The target was ATPase AAA from Halococcus thailandensis.

Target sequence: MLRTGRFSEKIEVPPPAADTRIALFDAHLSAPVDGIDPEAIGARTDGFVASDMANVAERSARKAMQRAKSETGSGEVTQQDVMEAVSEVDSGQ

Starting binder: SPRERLRRRIERADYSSLEDEIAILEEAAEMAARGDISPIEFFRLRNRVRREARKVVPDTPERAAARLERQRASNRAYRALYLARQ

Co-folded model of the target and the binder:
Amino acid sequence: MLRTGRFSEKIEVPPPAADTRIALFDAHLSAPVDGIDPEAIGARTDGFVASDMANVAERSARKAMQRAKSETGSGEVTQQDVMEAVSEVDSGQ
Amino acid sequence: SPRERLRRRIERADYSSLEDEIAILEEAAEMAARGDISPIEFFRLRNRVRREARKVVPDTPERAAARLERQRASNRAYRALYLARQ
């Protein structure tokens, strides 16, 4: 009775939906943010799996911290930080 | 409904009060953890509340630091509950 919500050990795991990808990103984000557009993140991460979303969050935080070290920022993650991180993860860097 | 109650609270909040701002966000995080609102909706609400507060009070470094600390705490709770259900 697969369609009745019965859980099974034999799971084909589809990539997470946009809402879940945003939750994963938010859960792994270790730096403050301001004004991040979640729809833009969802639109650019189709097919990303959980580890990809964690990597995006970690890279975003790193960019913000490096900017704070160089005295050009407050340490807050920007939309640009996230989009650059998405591009890097998408390209395999 | 919980969504309409939250929306009315957002519309009627005293944004000069950081405690009111944080209380709204904590309620929203609990709703997101229960699945009453989606992660995208929660992100949008967080953005909206911050934008409304900026219209009313300067975001001093002290105010920003206090907000960040409370948001990290509520985000940890939301993360644990929401992702456990996935």
């Amino acid at each position: 009775m697969l369609r009745t919500g019965r859980f099974s050990e034999k799971i084909e795991v589809p990539p997470p939906a946009a809402d879940t990808r945003i939750a994963l990103f938010d859960a792994h984000l270790s730096a403050p943010v301001d004004g991040i557009d979640p729809e833009a993140i969802g639109a650019r991460t189709d097919g990303f799996v959980a580890s990809d979303m964690a990597n995006v969050a970690e890279r975003s935080a790193r960019k913000a911290m490096q900017r704070a070290k160089s005295e050009t920022g407050s340490g807050e993650v920007t939309q640009q930080d996230v989009m650059e991180a998405v591009s890097e993860v998408d390209s395999g860097q | 409904s919980p969504r309409e109650r939250l929306r009315r609270r957002i519309e009627r909040a005293d944004y000069s009060s950081l405690e009111d701002e944080i209380a709204i966000l904590e309620e929203a995080a609990e709703m997101a953890a229960r699945g009453d609102i989606s992660p995208i909706e929660f992100f949008r609400l967080r953005n909206r509340v911050r934008r409304e507060a900026r219209k009313v009070v300067p975001d001093t470094p002290e105010r920003a630091a206090a907000r960040l600390e409370r948001q990290r705490a509520s985000n940890r709770a939301y993360r644990a509950l929401y992702l456990a259900r996935q």

All structures and effects on binding described here were computed rather than measured.

## Design 1: I40V/R44E/R50Q/R72Y

In the starting binder, the first parent, I40 lay against target D19, I22 and P38, and R44 formed a salt bridge with target E39. R50 grazed target D34, and R72 target S30 and A31. The variant was predicted to bind less tightly than the parent and could not be placed reliably. R44E may have turned attraction to an acidic surface into repulsion.

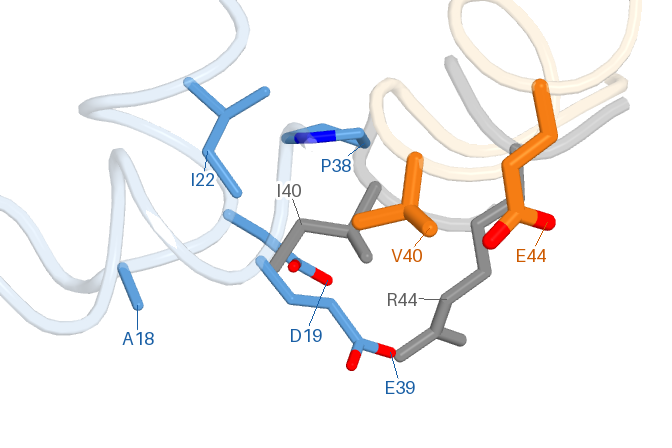
I40V and R44E near target D19, I22, P38 and E39, with old side chains gray, new ones orange and target residues blue. Throughout, dashed lines are the polar contacts of just the one model drawn; a bond that most other predictions lack is treated as absent in the text.

## Design 2: E30F/D36E/F43L/N75A

Binder F43 rested on target I22, F25, D26, I36 and P38, and N75 hydrogen-bonded to target D26. Binder E30 and D36 had no lasting contacts. The modelled grip loosened greatly, leaving no dependable pose. Alanine cannot replace N75's hydrogen bond, but any of the mutations could have contributed.

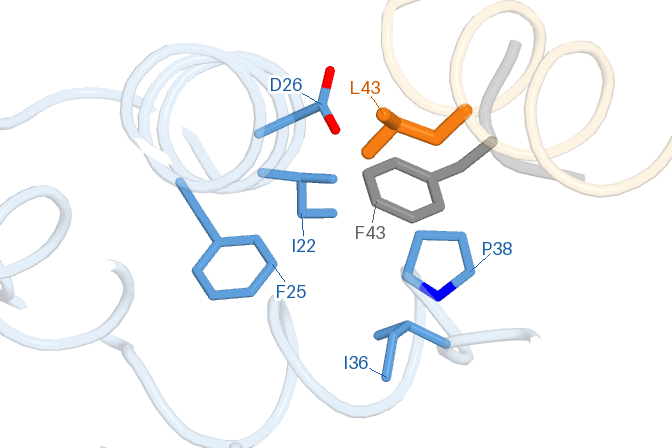
F43L among target I22, F25, D26, I36 and P38.

## Design 3: I40S/R46K/A64R/R79Q

Binder I40 touched target D19, I22 and P38, R46 paired with target D26, and R79 met target A27, hydrogen-bonding to its backbone. Binder A64 had no regular partner. The predicted verdict was improvement, and this design became the parent. S40 still touched target P38, K46 kept the salt bridge, Q79 lay against target L24 and A27, and R64 stayed free. Binder R44 gained a salt bridge with target D37. A small polar residue at 40 may suit the acidic surroundings, though its effect was not isolated.

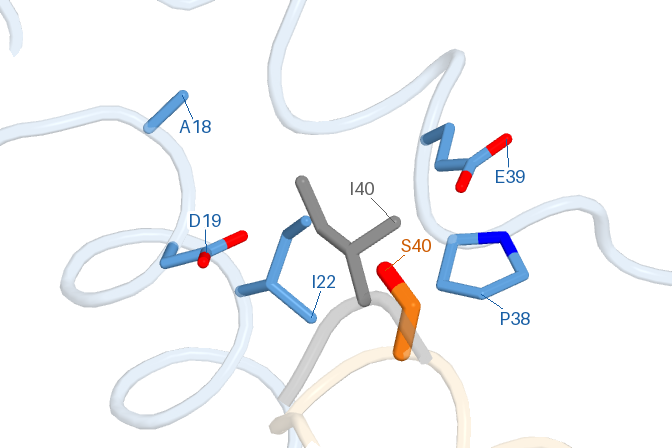
I40S near target D19, I22, P38 and E39.

## Design 4: F42R/F43L

Binder F42 only brushed target D26, while F43 covered target F25, D26, V33, I36 and P38. The variant was predicted to bind far more tightly and became the parent. R42 joined K46 in pairing with target D26, L43 kept most of the phenylalanine's contacts, and binder N47 hydrogen-bonded to the backbone of target G35. The added charge pairing and a better-fitting hydrophobic side chain could both have helped.

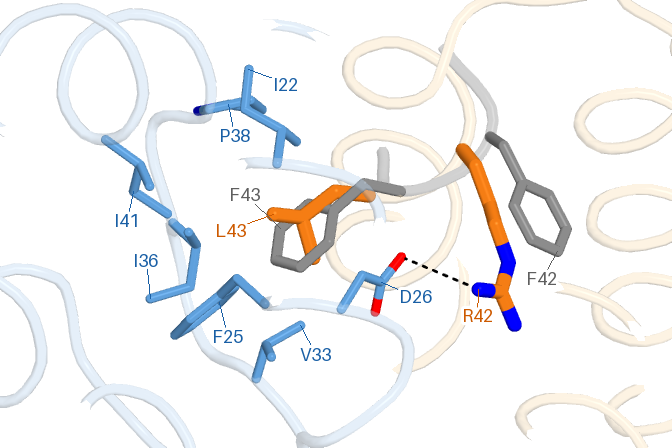
F42R and F43L near target F25, D26, I36 and P38.

## Design 5: P39R/S40L

Binder P39 sat against target D19, I22 and A23, and S40 touched target P38 and hydrogen-bonded to target E39. The computed grip weakened sharply, and no convincing complex emerged. Both replacements were bulkier and may have crowded this end of helix 3, while leucine also lacked serine's hydroxyl.

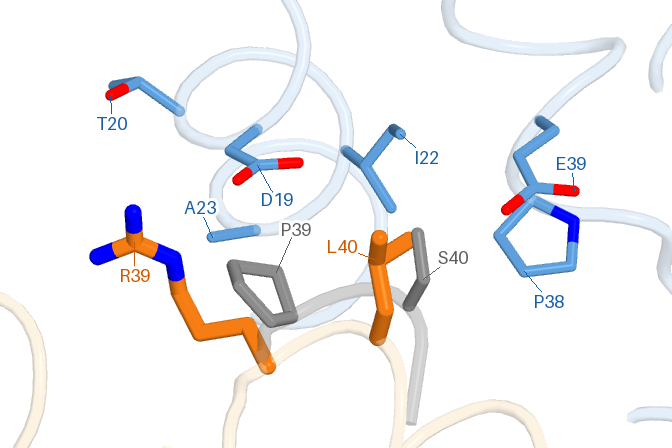
P39R and S40L near target D19, I22, A23, P38 and E39.

## Design 6: L68T/Y78M

On helix 4, binder L68 leaned on target S30, and Y78 on target A23. The prediction was essentially no change, so the parent stayed. T68 only skimmed target S30, and M78 target A27, while binder N75 and Q79 gained hydrogen bonds to the target backbone. The original contacts were probably minor, or these new bonds made up for them.

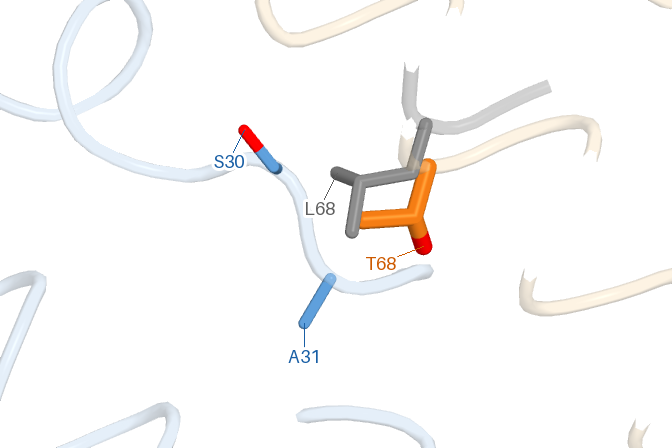
L68T beside target S30 and A31.

## Design 7: R42A/L68A

Binder R42 formed a salt bridge with target D26, and L68 touched target S30. The variant was expected to bind about as tightly as the parent, which was kept. Both alanines hardly reached the target, but binder K46 added hydrogen bonds to the backbone of target D26 and L29. R42 thus looked dispensable here, perhaps because K46 compensated.

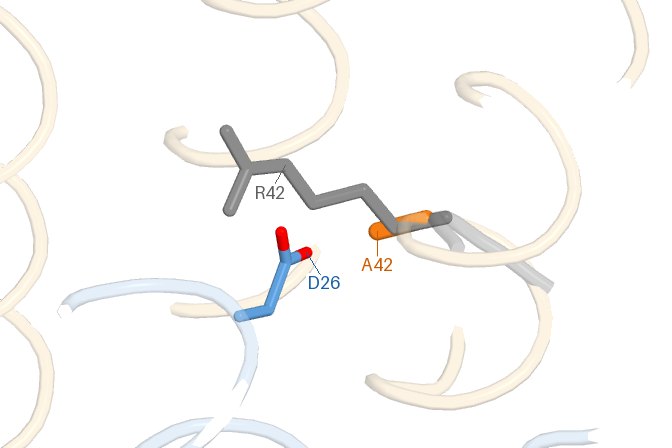
R42A beside target D26.

## Design 8: P39Y/R64S

Binder P39 contacted target D19, I22 and A23. In this parent, R64 reached target P32 and the backbone of target S74 and G75. The predicted grip neither tightened nor loosened, and the parent remained. The pose shifted: Y39 hydrogen-bonded to target D26 and, through its backbone, target D19, while S64 lost contact. Binder R42 lost its salt bridge, and L43 left target F25 and I36. Gains and losses apparently balanced.

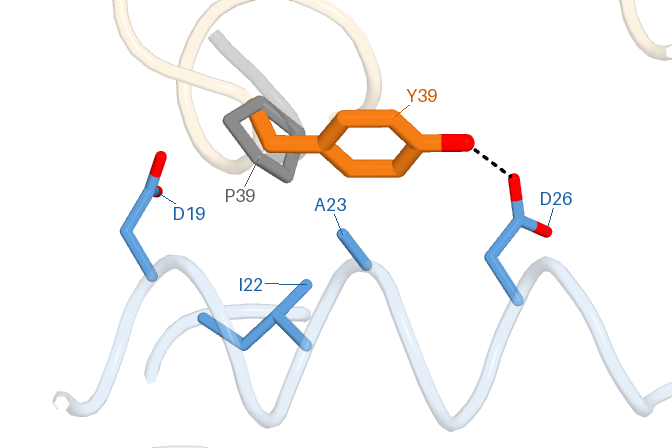
P39Y near target D19, I22, A23 and D26.

## Design 9: R42A/R50M

Binder R42 paired with target D26, while R50 lay on target P32 and paired with target E76. The computed verdict was severe impairment. A42 scarcely met target D26, M50 kept only the contact with target P32, and binder R54 lost its salt bridge to target D34. Since R42A had been tolerated in design 7, suspicion fell on R50M or the combination. Methionine offers little hydrogen bonding to this polar loop.

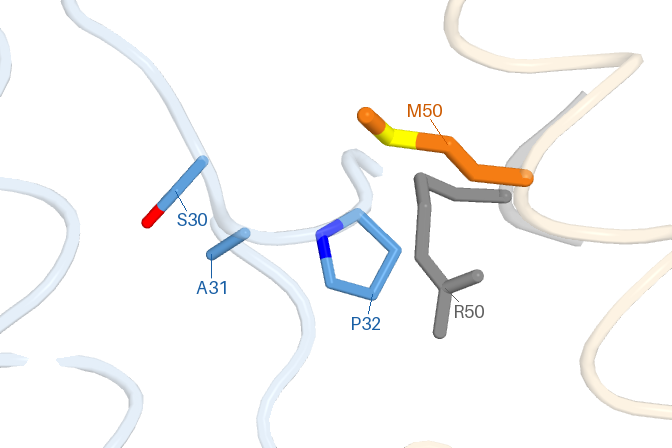
R50M near target S30, A31 and P32, with the old binder laid onto the new pose.

## Design 10: E30M/N75S

Binder E30 had no stable target contact, whereas N75 lay against target A27 and hydrogen-bonded to its backbone. The variant was predicted to bind far less tightly than the parent. M30 also stayed clear of the target, and S75 made only glancing contact with target A27 and L29. Serine was probably too short to replace the amide, although an indirect effect of E30M remained possible.

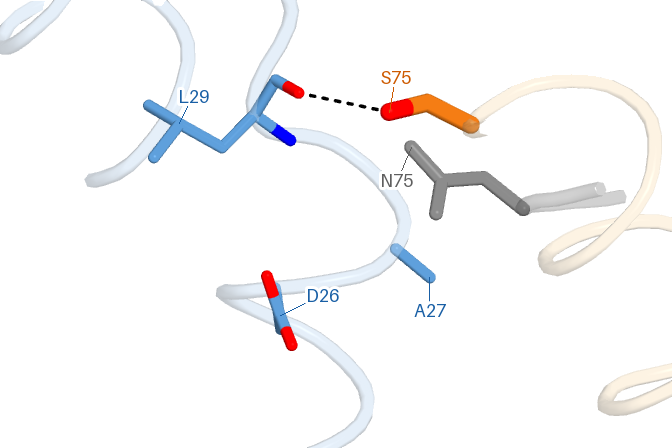
N75S near target D26, A27 and L29.

## Design 11: N47F/R54N/N75L/Y82H

Binder N47 hydrogen-bonded to the backbone of target G35 and I36, and N75 to that of target A27. R54 paired with target D34 and E76, and Y82 touched target T20 and A23. The modelled grip slackened greatly, with no trustworthy placement. Removing polar anchors from both helices at once was the likely cause.

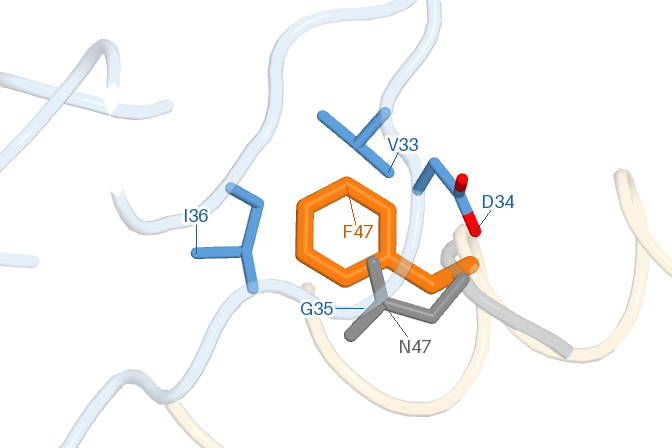
N47F near target V33, D34, G35 and I36, with the variant laid onto the earlier design's pose.

## Design 12: I24V/L68V/N75S/A80E

Binder I24 and A80 had no lasting target contacts, L68 touched target S30, and N75 held the backbone of target A27. The prediction was marked impairment. V24 and E80 stayed clear, V68 grazed target S30, and S75 hydrogen-bonded to the backbone of target L29 instead. As in design 10, binder R44 lost its salt bridge with target D37. N75S was the shared mutation, strengthening the inference that asparagine mattered.

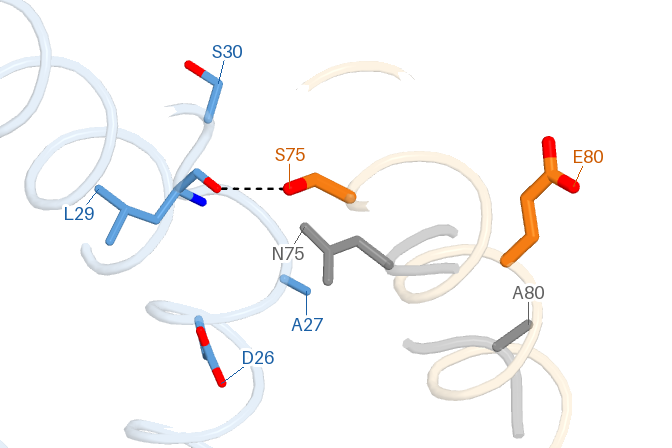
N75S and A80E, with target D26, A27, L29 and S30.

## Design 13: R50Q/R54Y

Binder R50 touched target P32 and paired with target E76, and R54 bridged target D34 and E76. The variant was expected to bind less tightly than the parent. Q50 kept the contact with target P32 and hydrogen-bonded to the backbone of target V33, while Y54 merely leaned on target E76. Binder R51 took over pairing with target D34, but probably could not offset the loss of both positive charges.

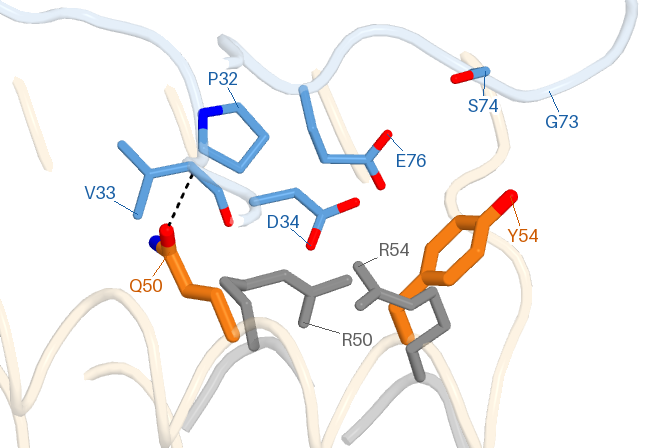
R50Q and R54Y near target P32, V33, D34 and E76.

## Design 14: R50H

This time only binder R50 changed, the residue lying on target P32 and paired with target E76. The predicted grip tightened, and this design became the parent. H50 stayed on target P32 and exchanged the salt bridge for a hydrogen bond to the backbone of target V33, while binder R54 settled against target D34 and E76. A compact polar ring seemed to suit this loop. Glutamine had made the same bond in design 13, but without R54 alongside.

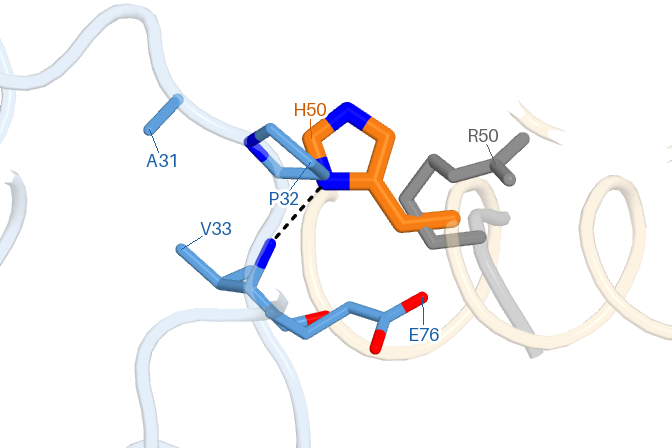
R50H near target A31, P32, V33 and E76.

## Design 15: R42E

Binder R42 lay against target D26 in a salt bridge. The computed verdict was a large impairment. E42 put a negative charge beside that aspartate, the pose shifted, and binder K46 and H50 lost their bonds to the target backbone. Because alanine had been tolerated in design 7, repulsion explained this better than the missing salt bridge alone.

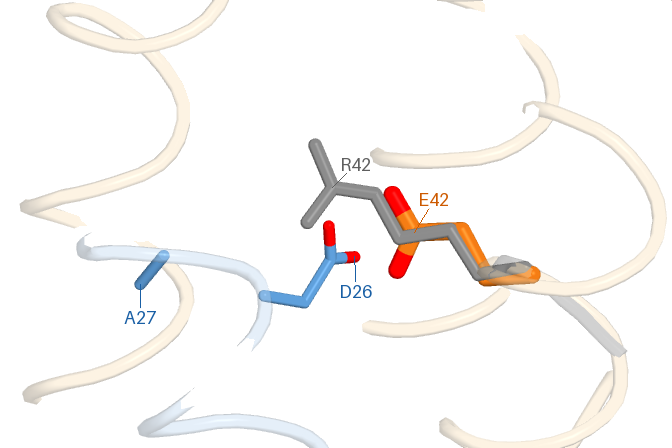
R42E beside target D26 and A27.

## Design 16: L43G/Y78W/Q79E/Y82H

Binder L43 covered target F25, D26, I36 and P38. Y78, Q79 and Y82 lined the target helix at T20, A23, L24 and A27, with Q79 hydrogen-bonded to target H28. The variant was predicted to bind far less tightly, and its position was uncertain. Glycine presumably left the hydrophobic patch uncovered, though the helix 4 mutations may have shared the blame.

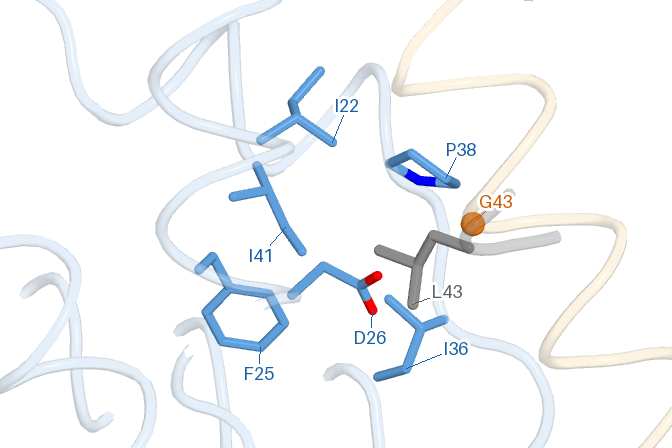
L43G among target I22, F25, D26, I36 and P38.

## Design 17: N47F

Binder N47 nestled against target G35 and I36, hydrogen-bonding to the backbone of both. The modelled grip loosened. F47 lay on target D34 and G35 without those bonds, and binder K46 and H50 lost their backbone bonds too. This single mutation suggested that the exposed loop backbone needed a polar partner more than extra hydrophobic surface.

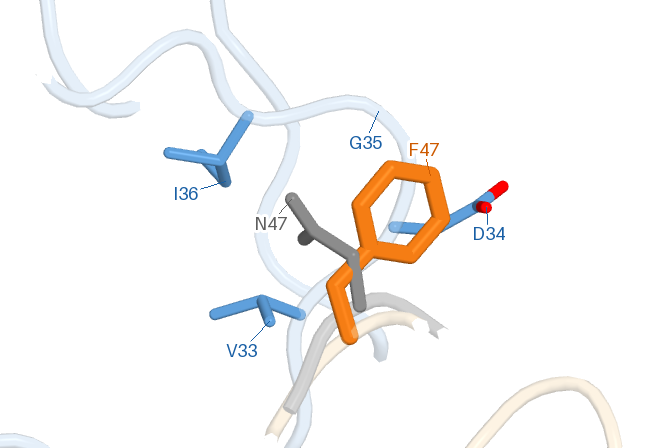
N47F near target V33, D34, G35 and I36.

## Design 18: K46Q/H50R

Binder K46 paired with target D26 and hydrogen-bonded to the backbone of target L29. H50 touched target P32 and bonded to the backbone of target V33. The predicted verdict was impairment. In a shifted pose, Q46 moved to target V33, and R50 touched target D34 and paired with target E76. Undoing R50H probably cost something, as may the loss of lysine's charge beside target D26.

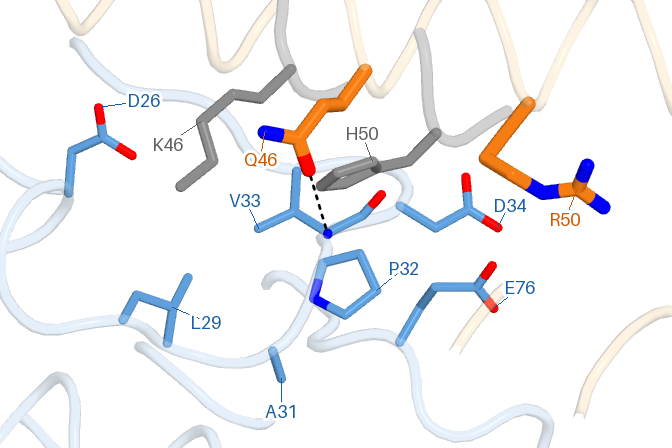
K46Q and H50R near target D26, L29, P32, V33, D34 and E76.

## Design 19: Q79N/L83M

Binder Q79 touched target L24 and A27 and hydrogen-bonded to target H28, while L83 rested on target L24. The variant was predicted to bind less tightly than the parent. N79 retained only target A27, whereas M83 touched target T20 as well as L24. The shorter amide's lost reach was the likelier cause, though the mutations were not separated.

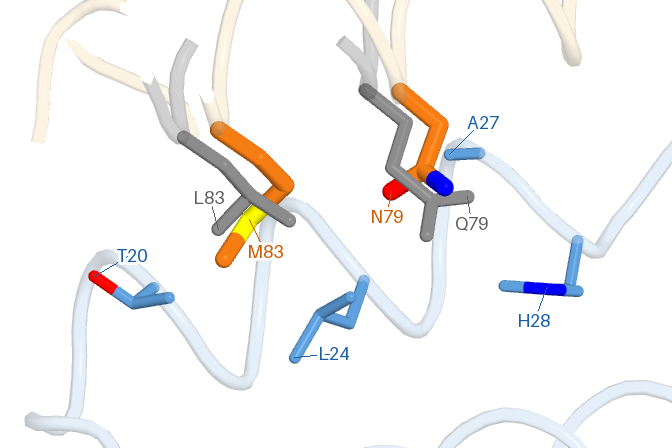
Q79N and L83M near target T20, L24, A27 and H28.

## What this target wants from a binder

The best design overall was design 14, carrying I40S/F42R/F43L/R46K/R50H/A64R/R79Q. It was predicted to bind far more tightly than the starting binder, with a confidently modelled interface.

Final binder: SPRERLRRRIERADYSSLEDEIAILEEAAEMAARGDISPSERLRLKNRVHREARKVVPDTPERRAARLERQRASNRAYQALYLARQ

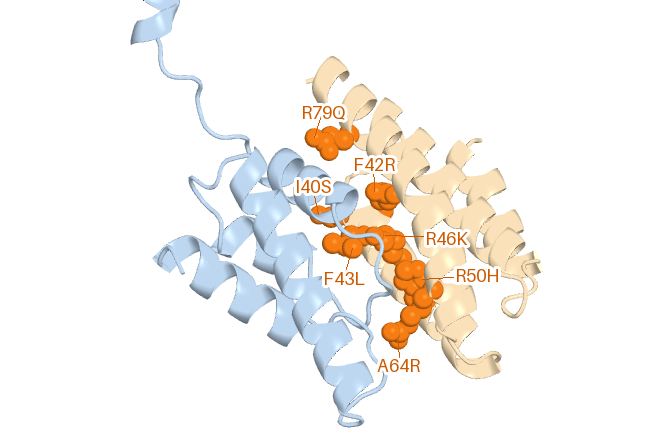
The final complex, with the target pale blue, the binder pale orange and side chains that differ from the start as orange spheres.

On binder helix 3, the predictions favored a hydrophobic L43 over target F25, I36 and P38, surrounded by positive charges: R42 and K46 at target D26, R44 at target D37 and E39, and R54 at target D34 and E76. They also favored polar side chains that could bond to the target's loop backbone, namely N47 and H50, and a small polar S40.

On helix 4, they favored the amides N75 and Q79 near target A27, H28 and S30, with Y82 and L83 against the target helix, although these preferences rested on combined mutations. Binder positions 64, 68 and 78 appeared more forgiving.

The clearest things to avoid were a negative charge at binder position 42 and phenylalanine in place of N47. Less directly, the predictions argued against an acid at 44, glycine at 43, methionine at 50, enlarging 39 and 40 together, replacing N75 or shortening Q79.